# Side-chain chemistry of a minibinder against ribosomal protein uL24

A surface that mixes positive charges with small nonpolar patches poses two problems for a binder. Its lysines and arginines need polar partners or continued access to water, while the hydrocarbon beside them is best covered closely. The site considered here, on large ribosomal subunit protein uL24 of Caulobacter vibrioides, spread such a mixture over loops, strands and a short helical segment.

Target sequence: MAAKIKKGDRVVVLAGKDKGKQGSVLQVLPKDNRVVVEGVNMVSRHTKPTQADPQGGIKNKEAALHVSNVAVVDSNGKPTRVGFKIEGDKKVRVAKTTGEVING

Starting minibinder, 66 residues: DYYSYLGYSKEDSKAMDYYFDLIKAAPAKEALRYLEEFERKMPDPKYKWMVDILRGIVEDKIEEEQ

Here is the predicted structure of the unmutated complex.
Amino acid sequence: MAAKIKKGDRVVVLAGKDKGKQGSVLQVLPKDNRVVVEGVNMVSRHTKPTQADPQGGIKNKEAALHVSNVAVVDSNGKPTRVGFKIEGDKKVRVAKTTGEVING
Amino acid sequence: DYYSYLGYSKEDSKAMDYYFDLIKAAPAKEALRYLEEFERKMPDPKYKWMVDILRGIVEDKIEEEQ
């Protein structure tokens, strides 16, 4: 599952509070089958004021979400499953909706 | 919203949510039955991507249980 999604892929959230949101994958956590997506699953982090950051306060950050909750978006903006095909002697990812290679 | 952008009704979105949750929570045999039920209720080709997404989840469950 996680090997099908790579950093930089455009994905859409399929369910939950962020359903319908799209963003680029910032990080993949393959052992946990989770990904971090730009602008998705925002959580608040409490930051204490310091001399280096005297304003401190609550800051927002993307939390990881399970790969089953997202789908890669194809070139037409539609959710797709990721498949594989052999081009020459290497295995490449393809969007099953369009058959196009995904490079990410 | 994104589903409206793709041309789907609010009811279609809720149906996808319902089956998404059922399939994710169920063991593989039950998840497969839910997928088949979804396919029967949503036969129009415009729902094919929804079916394909749910089928991928079911297939992953089958592999994990074997």

All structures and binding effects were computed rather than measured, and may be mistaken. Each variant was compared with the parent sequence, meaning the best design at that point. Residues belong to the binder unless assigned to the target.

(1) The first variant combined Y3D and D17L, and its predicted affinity worsened greatly. In the parent sequence, Y3 and D17 both lay against target K19, with D17 also forming a salt bridge to it. The variant could not be placed reliably on the target. Removing both an aromatic neighbour and a countercharge from this lysine was a plausible cause, although the two effects were not separated.

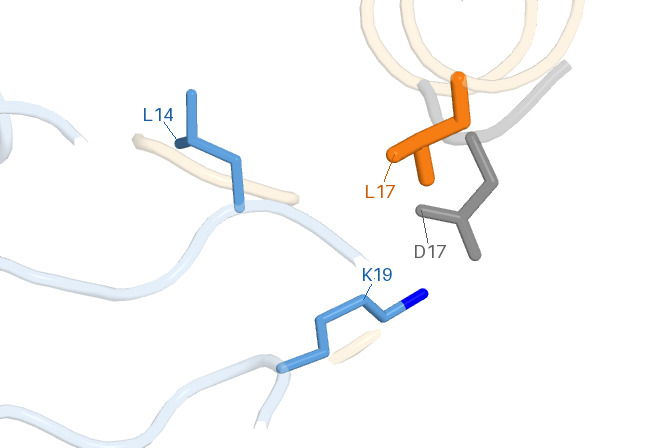
D17L beside target L14 and K19, with the old side chain in gray, the new one in orange and target residues in blue. In every panel, a dashed line is a polar contact in that particular model; the text follows the consensus of the predictions, so the two can differ.

(2) Given F20Y, D52Q and E59M, predicted binding dropped. F20, on helix 2, had covered target L14 and A15. On helix 4, E59 had paired with target R81, which D52 only grazed. No dependable binding geometry emerged. The cost may have come from adding a hydroxyl at a nonpolar patch, from removing acids near the arginine, or from both.

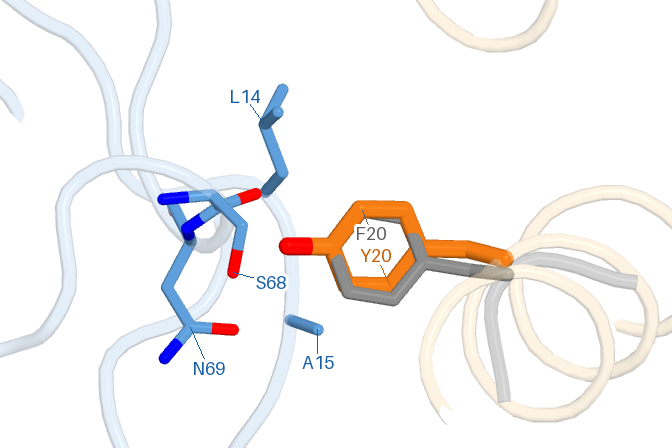
F20Y, overlaid on the parent pose, with target L14, A15, S68 and N69.

(3) The Y2R and D60N substitutions sharply reduced computed affinity. Y2, on helix 1, had rested on target G20, and D60, on helix 4, against target M1. The variant's position was uncertain. Arginine may be a poor replacement for a flat ring lying over glycine, but D60N could also have contributed.

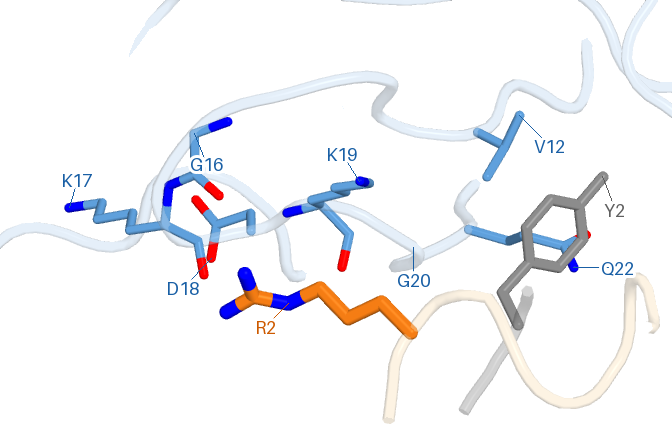
Y2R, overlaid on the parent pose, with target residues including V12, K19 and G20.

(4) In terms of predicted binding, P27K with D60M made the binder superior to the parent sequence. Loop position 27 had no lasting target contact as either residue. Whereas D60 had touched target M1, M60 lay against target N33, H66 and V67, suggesting that a flexible nonpolar chain suited this patch, though neither mutation was tested alone. Elsewhere, D1 gained a salt bridge to target K19 as S13 lost its hydrogen bond there, Y2 reached target L14, and a backbone hydrogen bond joined D52 to target R81. Both mutations were carried forward.

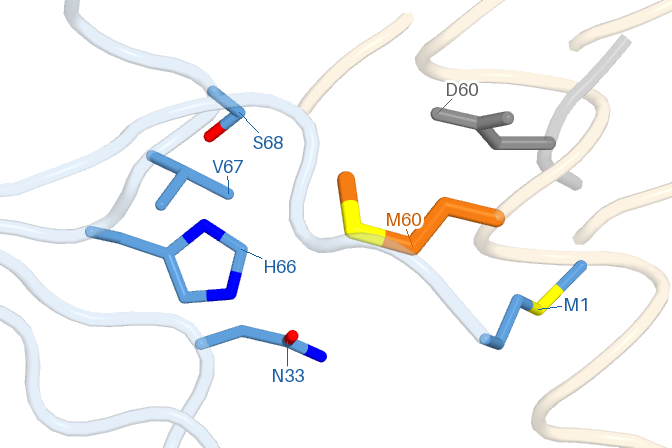
D60M with target M1, N33, H66, V67 and S68.

(5) D12A was classed as strongly affinity-reducing in the prediction. D12, on helix 2, had made no persistent contact with the target, yet the variant lacked a well-defined bound position. The contacts did not explain this result.

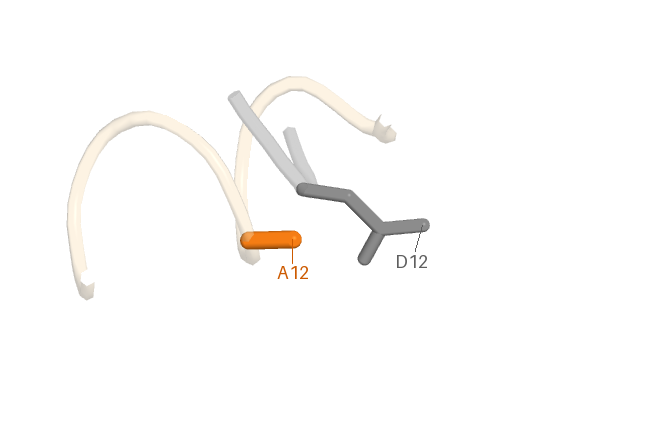
D12A, overlaid on the parent pose, with no target residue near enough to draw.

(6) By the model's reckoning, the variant with F20Y and K24R was a far weaker binder than the parent sequence. F20 had covered target L14 and A15, and K24 had hydrogen-bonded to target N69. No reliable complex was obtained. Tyrosine at position 20 had again accompanied a loss, which hinted at a preference for a nonpolar ring, but the bulkier arginine might equally have been responsible.

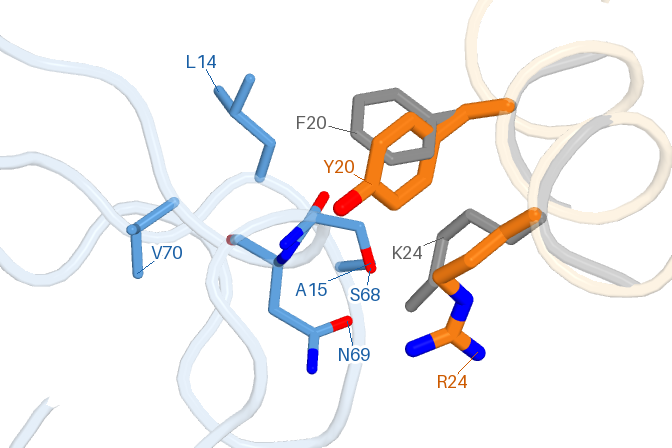
F20Y and K24R, overlaid on the parent pose, with target L14, A15, S68, N69 and V70.

(7) With P45K, predicted affinity worsened greatly. P45, in helix 4, had no steady partner on the target, and the variant could not be positioned with confidence. Proline may have helped to shape the binder by restricting its backbone, but the contacts offered no explanation.

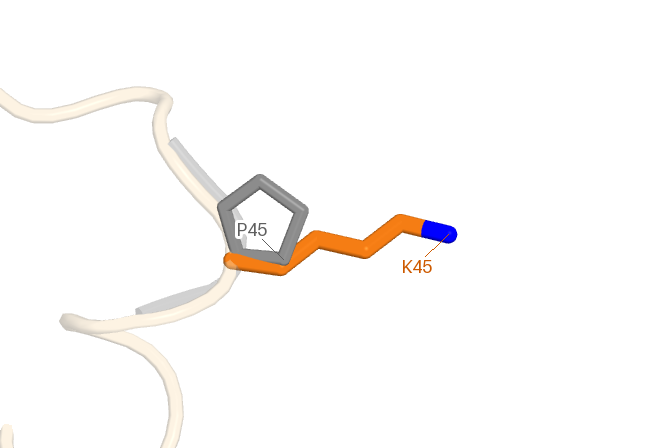
P45K, overlaid on the parent pose, with no target residue within drawing range.

(8) Given K24N, modelled binding dropped steeply. The lysine, on helix 2, had donated a hydrogen bond to target N69, and without it the binder's placement became uncertain. Asparagine can also form hydrogen bonds, so its shorter reach or lack of charge was the likelier difficulty.

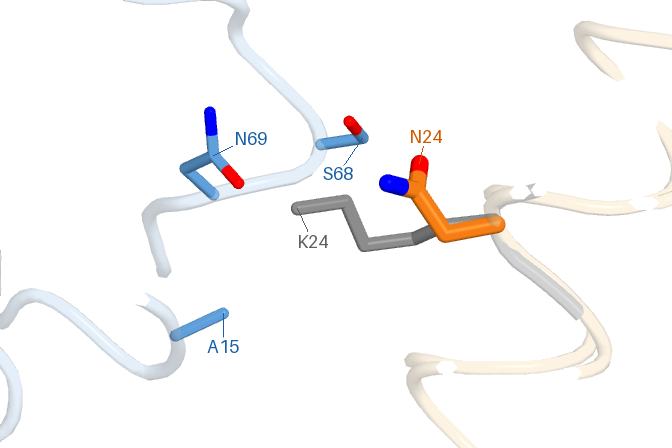
K24N, overlaid on the parent pose, with target A15, S68 and N69.

(9) The D1Y and Y2W substitutions greatly reduced predicted affinity. W2 retained the tyrosine's contacts with target V12, L14, K19, G20 and P79, but Y1 offered nothing in place of the salt bridge to target K19. Farther away, target R81 lost its backbone hydrogen bond with D52 and its packing with I53, and M60 left target V67. The missing charge was one possible cause, and a shift imposed by the larger ring was another.

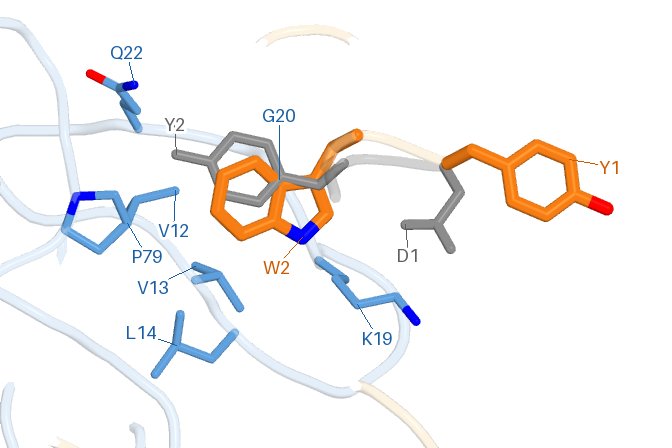
Y2W and D1Y with target residues including V12, L14, K19, G20 and P79.

(10) Together, D12A, W49T and R55E made the binder far superior to the parent sequence in expected binding. On helix 4, W49 had leaned on target K78 and P79, whereas the smaller T49 met target T97. R55 had brushed target R81, and neither E55 nor A12 held a steady contact. Y3 gained a hydrogen bond to the backbone of target L14. M50 settled against target L14 and P79 as Y2 left both and L6 left the proline. Reduced bulk may have let the binder reseat, and the charge reversal may have relieved repulsion, but no single mutation could be credited. All three were carried forward, including D12A, which had been unfavorable alone.

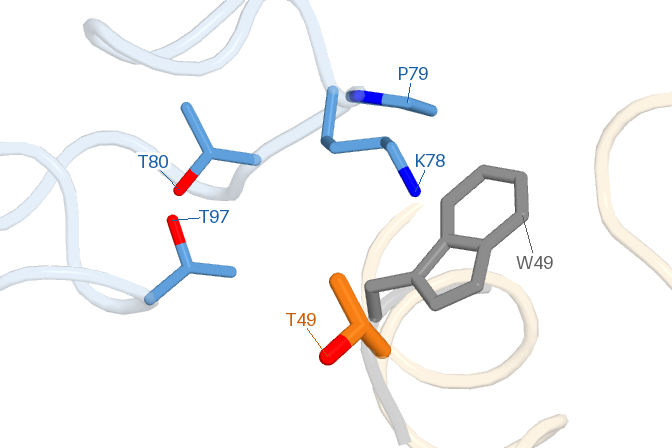
W49T with target K78, P79, T80 and T97.

(11) The pairing of A12S and D17N was computed to be strongly affinity-reducing. A12 had no regular target contact, while D17 had formed a salt bridge with target K19. The variant found no convincing bound arrangement. Since asparagine keeps roughly the shape of aspartate, the lost charge was a reasonable suspect, although position 12 had already proved sensitive.

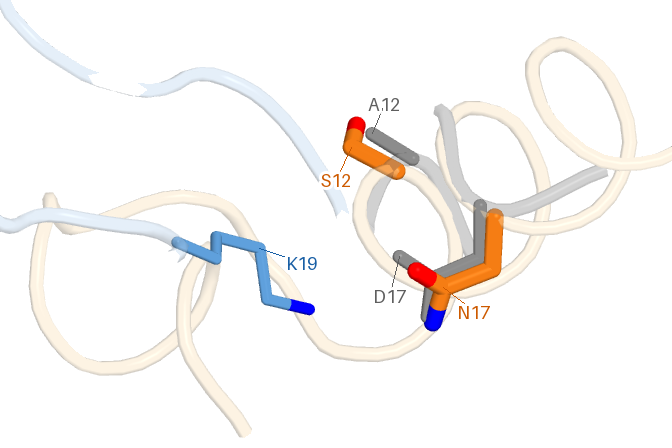
D17N and A12S, overlaid on the parent pose, with target K19.

(12) The variant carrying Y2K and M60L was modelled as a much weaker binder than the parent sequence. Y2 had lain across target V12, K19 and G20, and M60 across target H66, V67 and S68. The new contacts could not be assigned reliably. Lysine would bring like charge near target K19, and branched leucine might fit less readily than methionine; either could explain the loss.

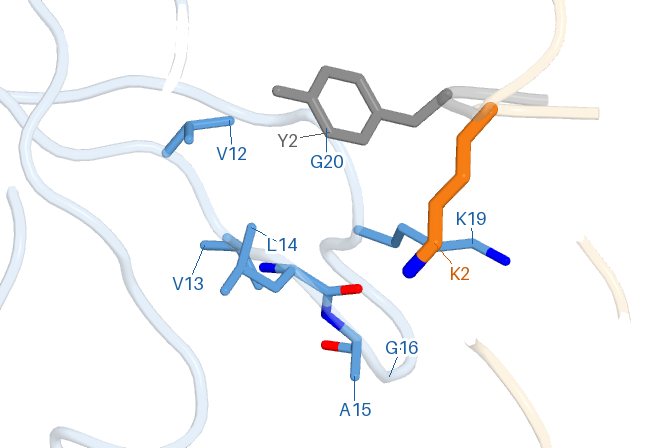
Y2K, overlaid on the parent pose, with target residues including V12, L14, K19 and G20.

(13) With D52E, predicted affinity worsened greatly. E52 lay against target R81 just as D52 had, so the contacts did not account for the difference. Because charge was conserved, the additional methylene group was presumably difficult to accommodate.

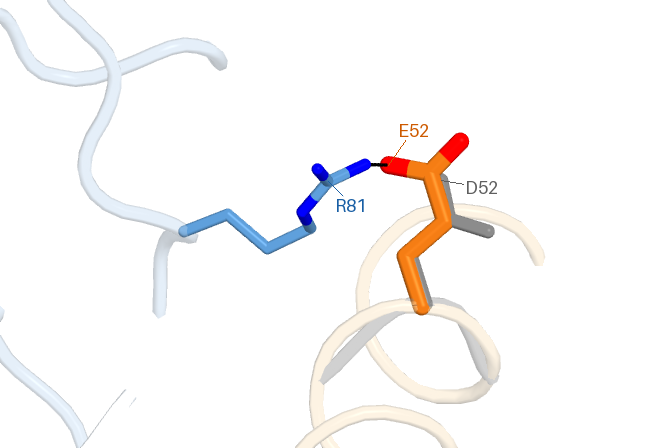
D52E with target R81.

(14) Given T49S, predicted binding rose. Threonine had pressed against target T97, which serine only skimmed, and M50 lost contact with target P79. D52, however, gained salt bridges to target R81 and K96 and a backbone hydrogen bond with that arginine. Removing a methyl group apparently traded some packing for better polar pairing one helical turn away. The mutation was carried forward.

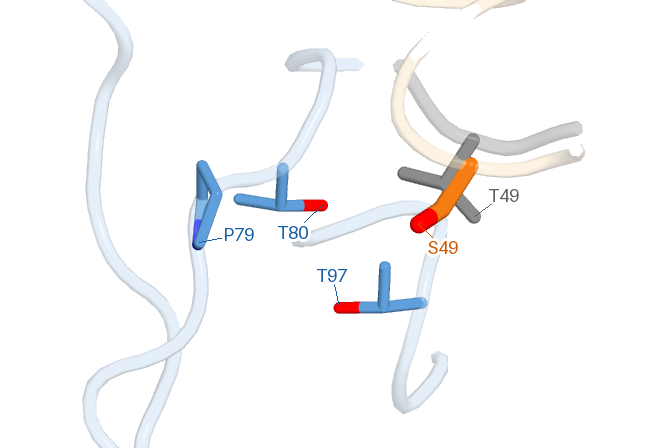
T49S with target P79, T80 and T97.

(15) The F20H substitution reduced computed affinity. Histidine still covered target L14 and A15, and M50 regained target P79, but D52 lost its salt bridge to target K96. A smaller, more polar ring probably suited this nonpolar patch less well, in keeping with both variants containing F20Y.

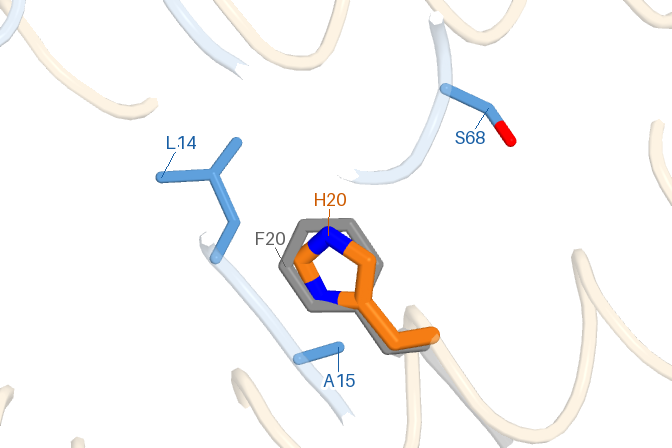
F20H with target L14, A15 and S68.

(16) In terms of predicted binding, E64T left the binder far inferior to the parent sequence. E64, late in helix 4, had hydrogen-bonded to target N33 and H66, whereas T64 made no lasting contact. M60 also lost target H66, although M50 recovered target P79. Threonine was probably too short to secure this edge of the interface.

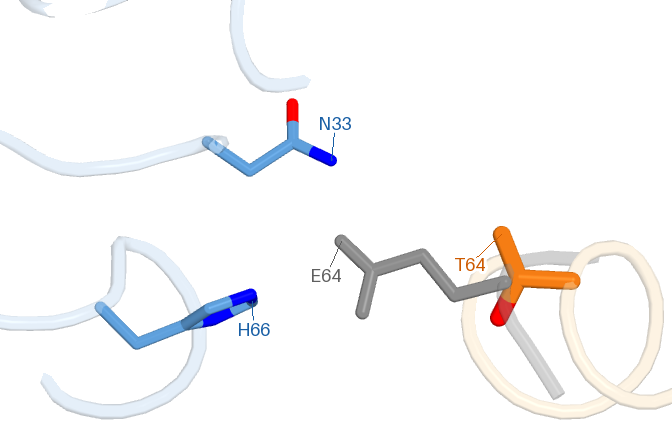
E64T with target N33 and H66.

(17) D1Y alone was predicted to be strongly affinity-reducing. It removed the aspartate that had paired with target K19, and the variant had no trustworthy placement. This supported a role for the terminal acid and suggested that D1Y could have sufficed for the loss in variant 9, leaving the effect of Y2W unresolved.

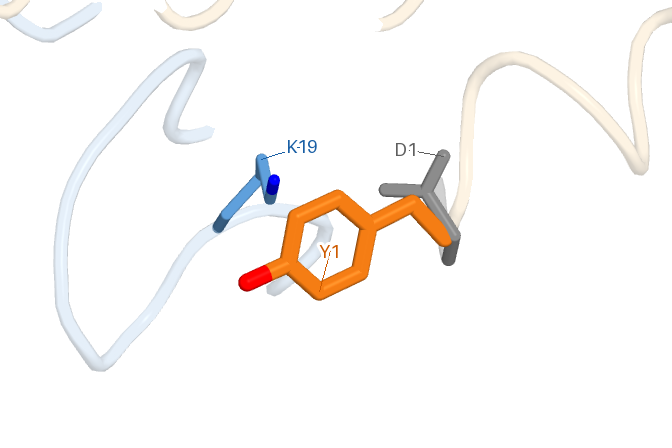
D1Y, overlaid on the parent pose, with target K19.

The best design overall was variant 14, which differed from the start by D12A, P27K, W49S, R55E and D60M. It was predicted to bind far better than the starting design, and its interface was modelled with confidence.

Final sequence: DYYSYLGYSKEASKAMDYYFDLIKAAKAKEALRYLEEFERKMPDPKYKSMVDILEGIVEMKIEEEQ

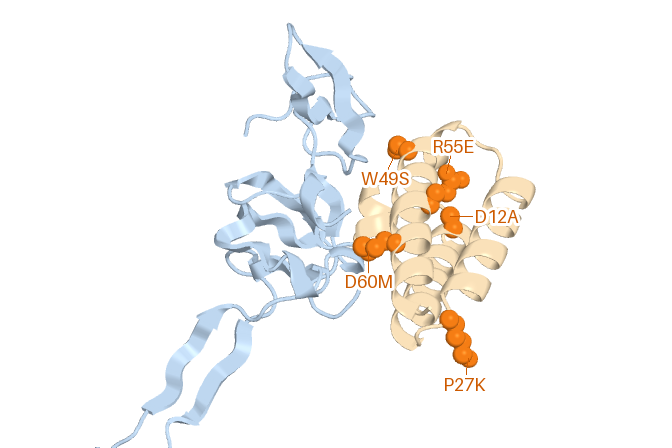
The final complex, with the target in pale blue, the binder in pale orange and side chains that differ from the start as orange spheres.

Taken together, the predictions favored acids facing the target's basic residues: D1 and D17 at target K19, D52 at target R81 and K96, and E59 at target R81. Length mattered as well as charge, since aspartate was much preferred to glutamate at position 52, while E64 reached target N33 and H66 where threonine did not.

Around these polar contacts, the favored design placed Y2 and Y3 against target K19 and its neighbours, and a nonpolar ring, F20, over target L14 and A15. Helix 4 supplied I53 against target A71 and P79 to R81, I57 and K61 against target S68, and flexible M60 against target M1 and H66 to S68. A small side chain was preferred at position 49.

The predictions argued against removing the paired acids, making position 20 more polar or replacing K24 with asparagine. Positive charge at position 2 also appeared unfavorable, although it was tried only alongside other mutations. Positions without steady target contacts, such as 12 and 45, could not be assumed safe to change.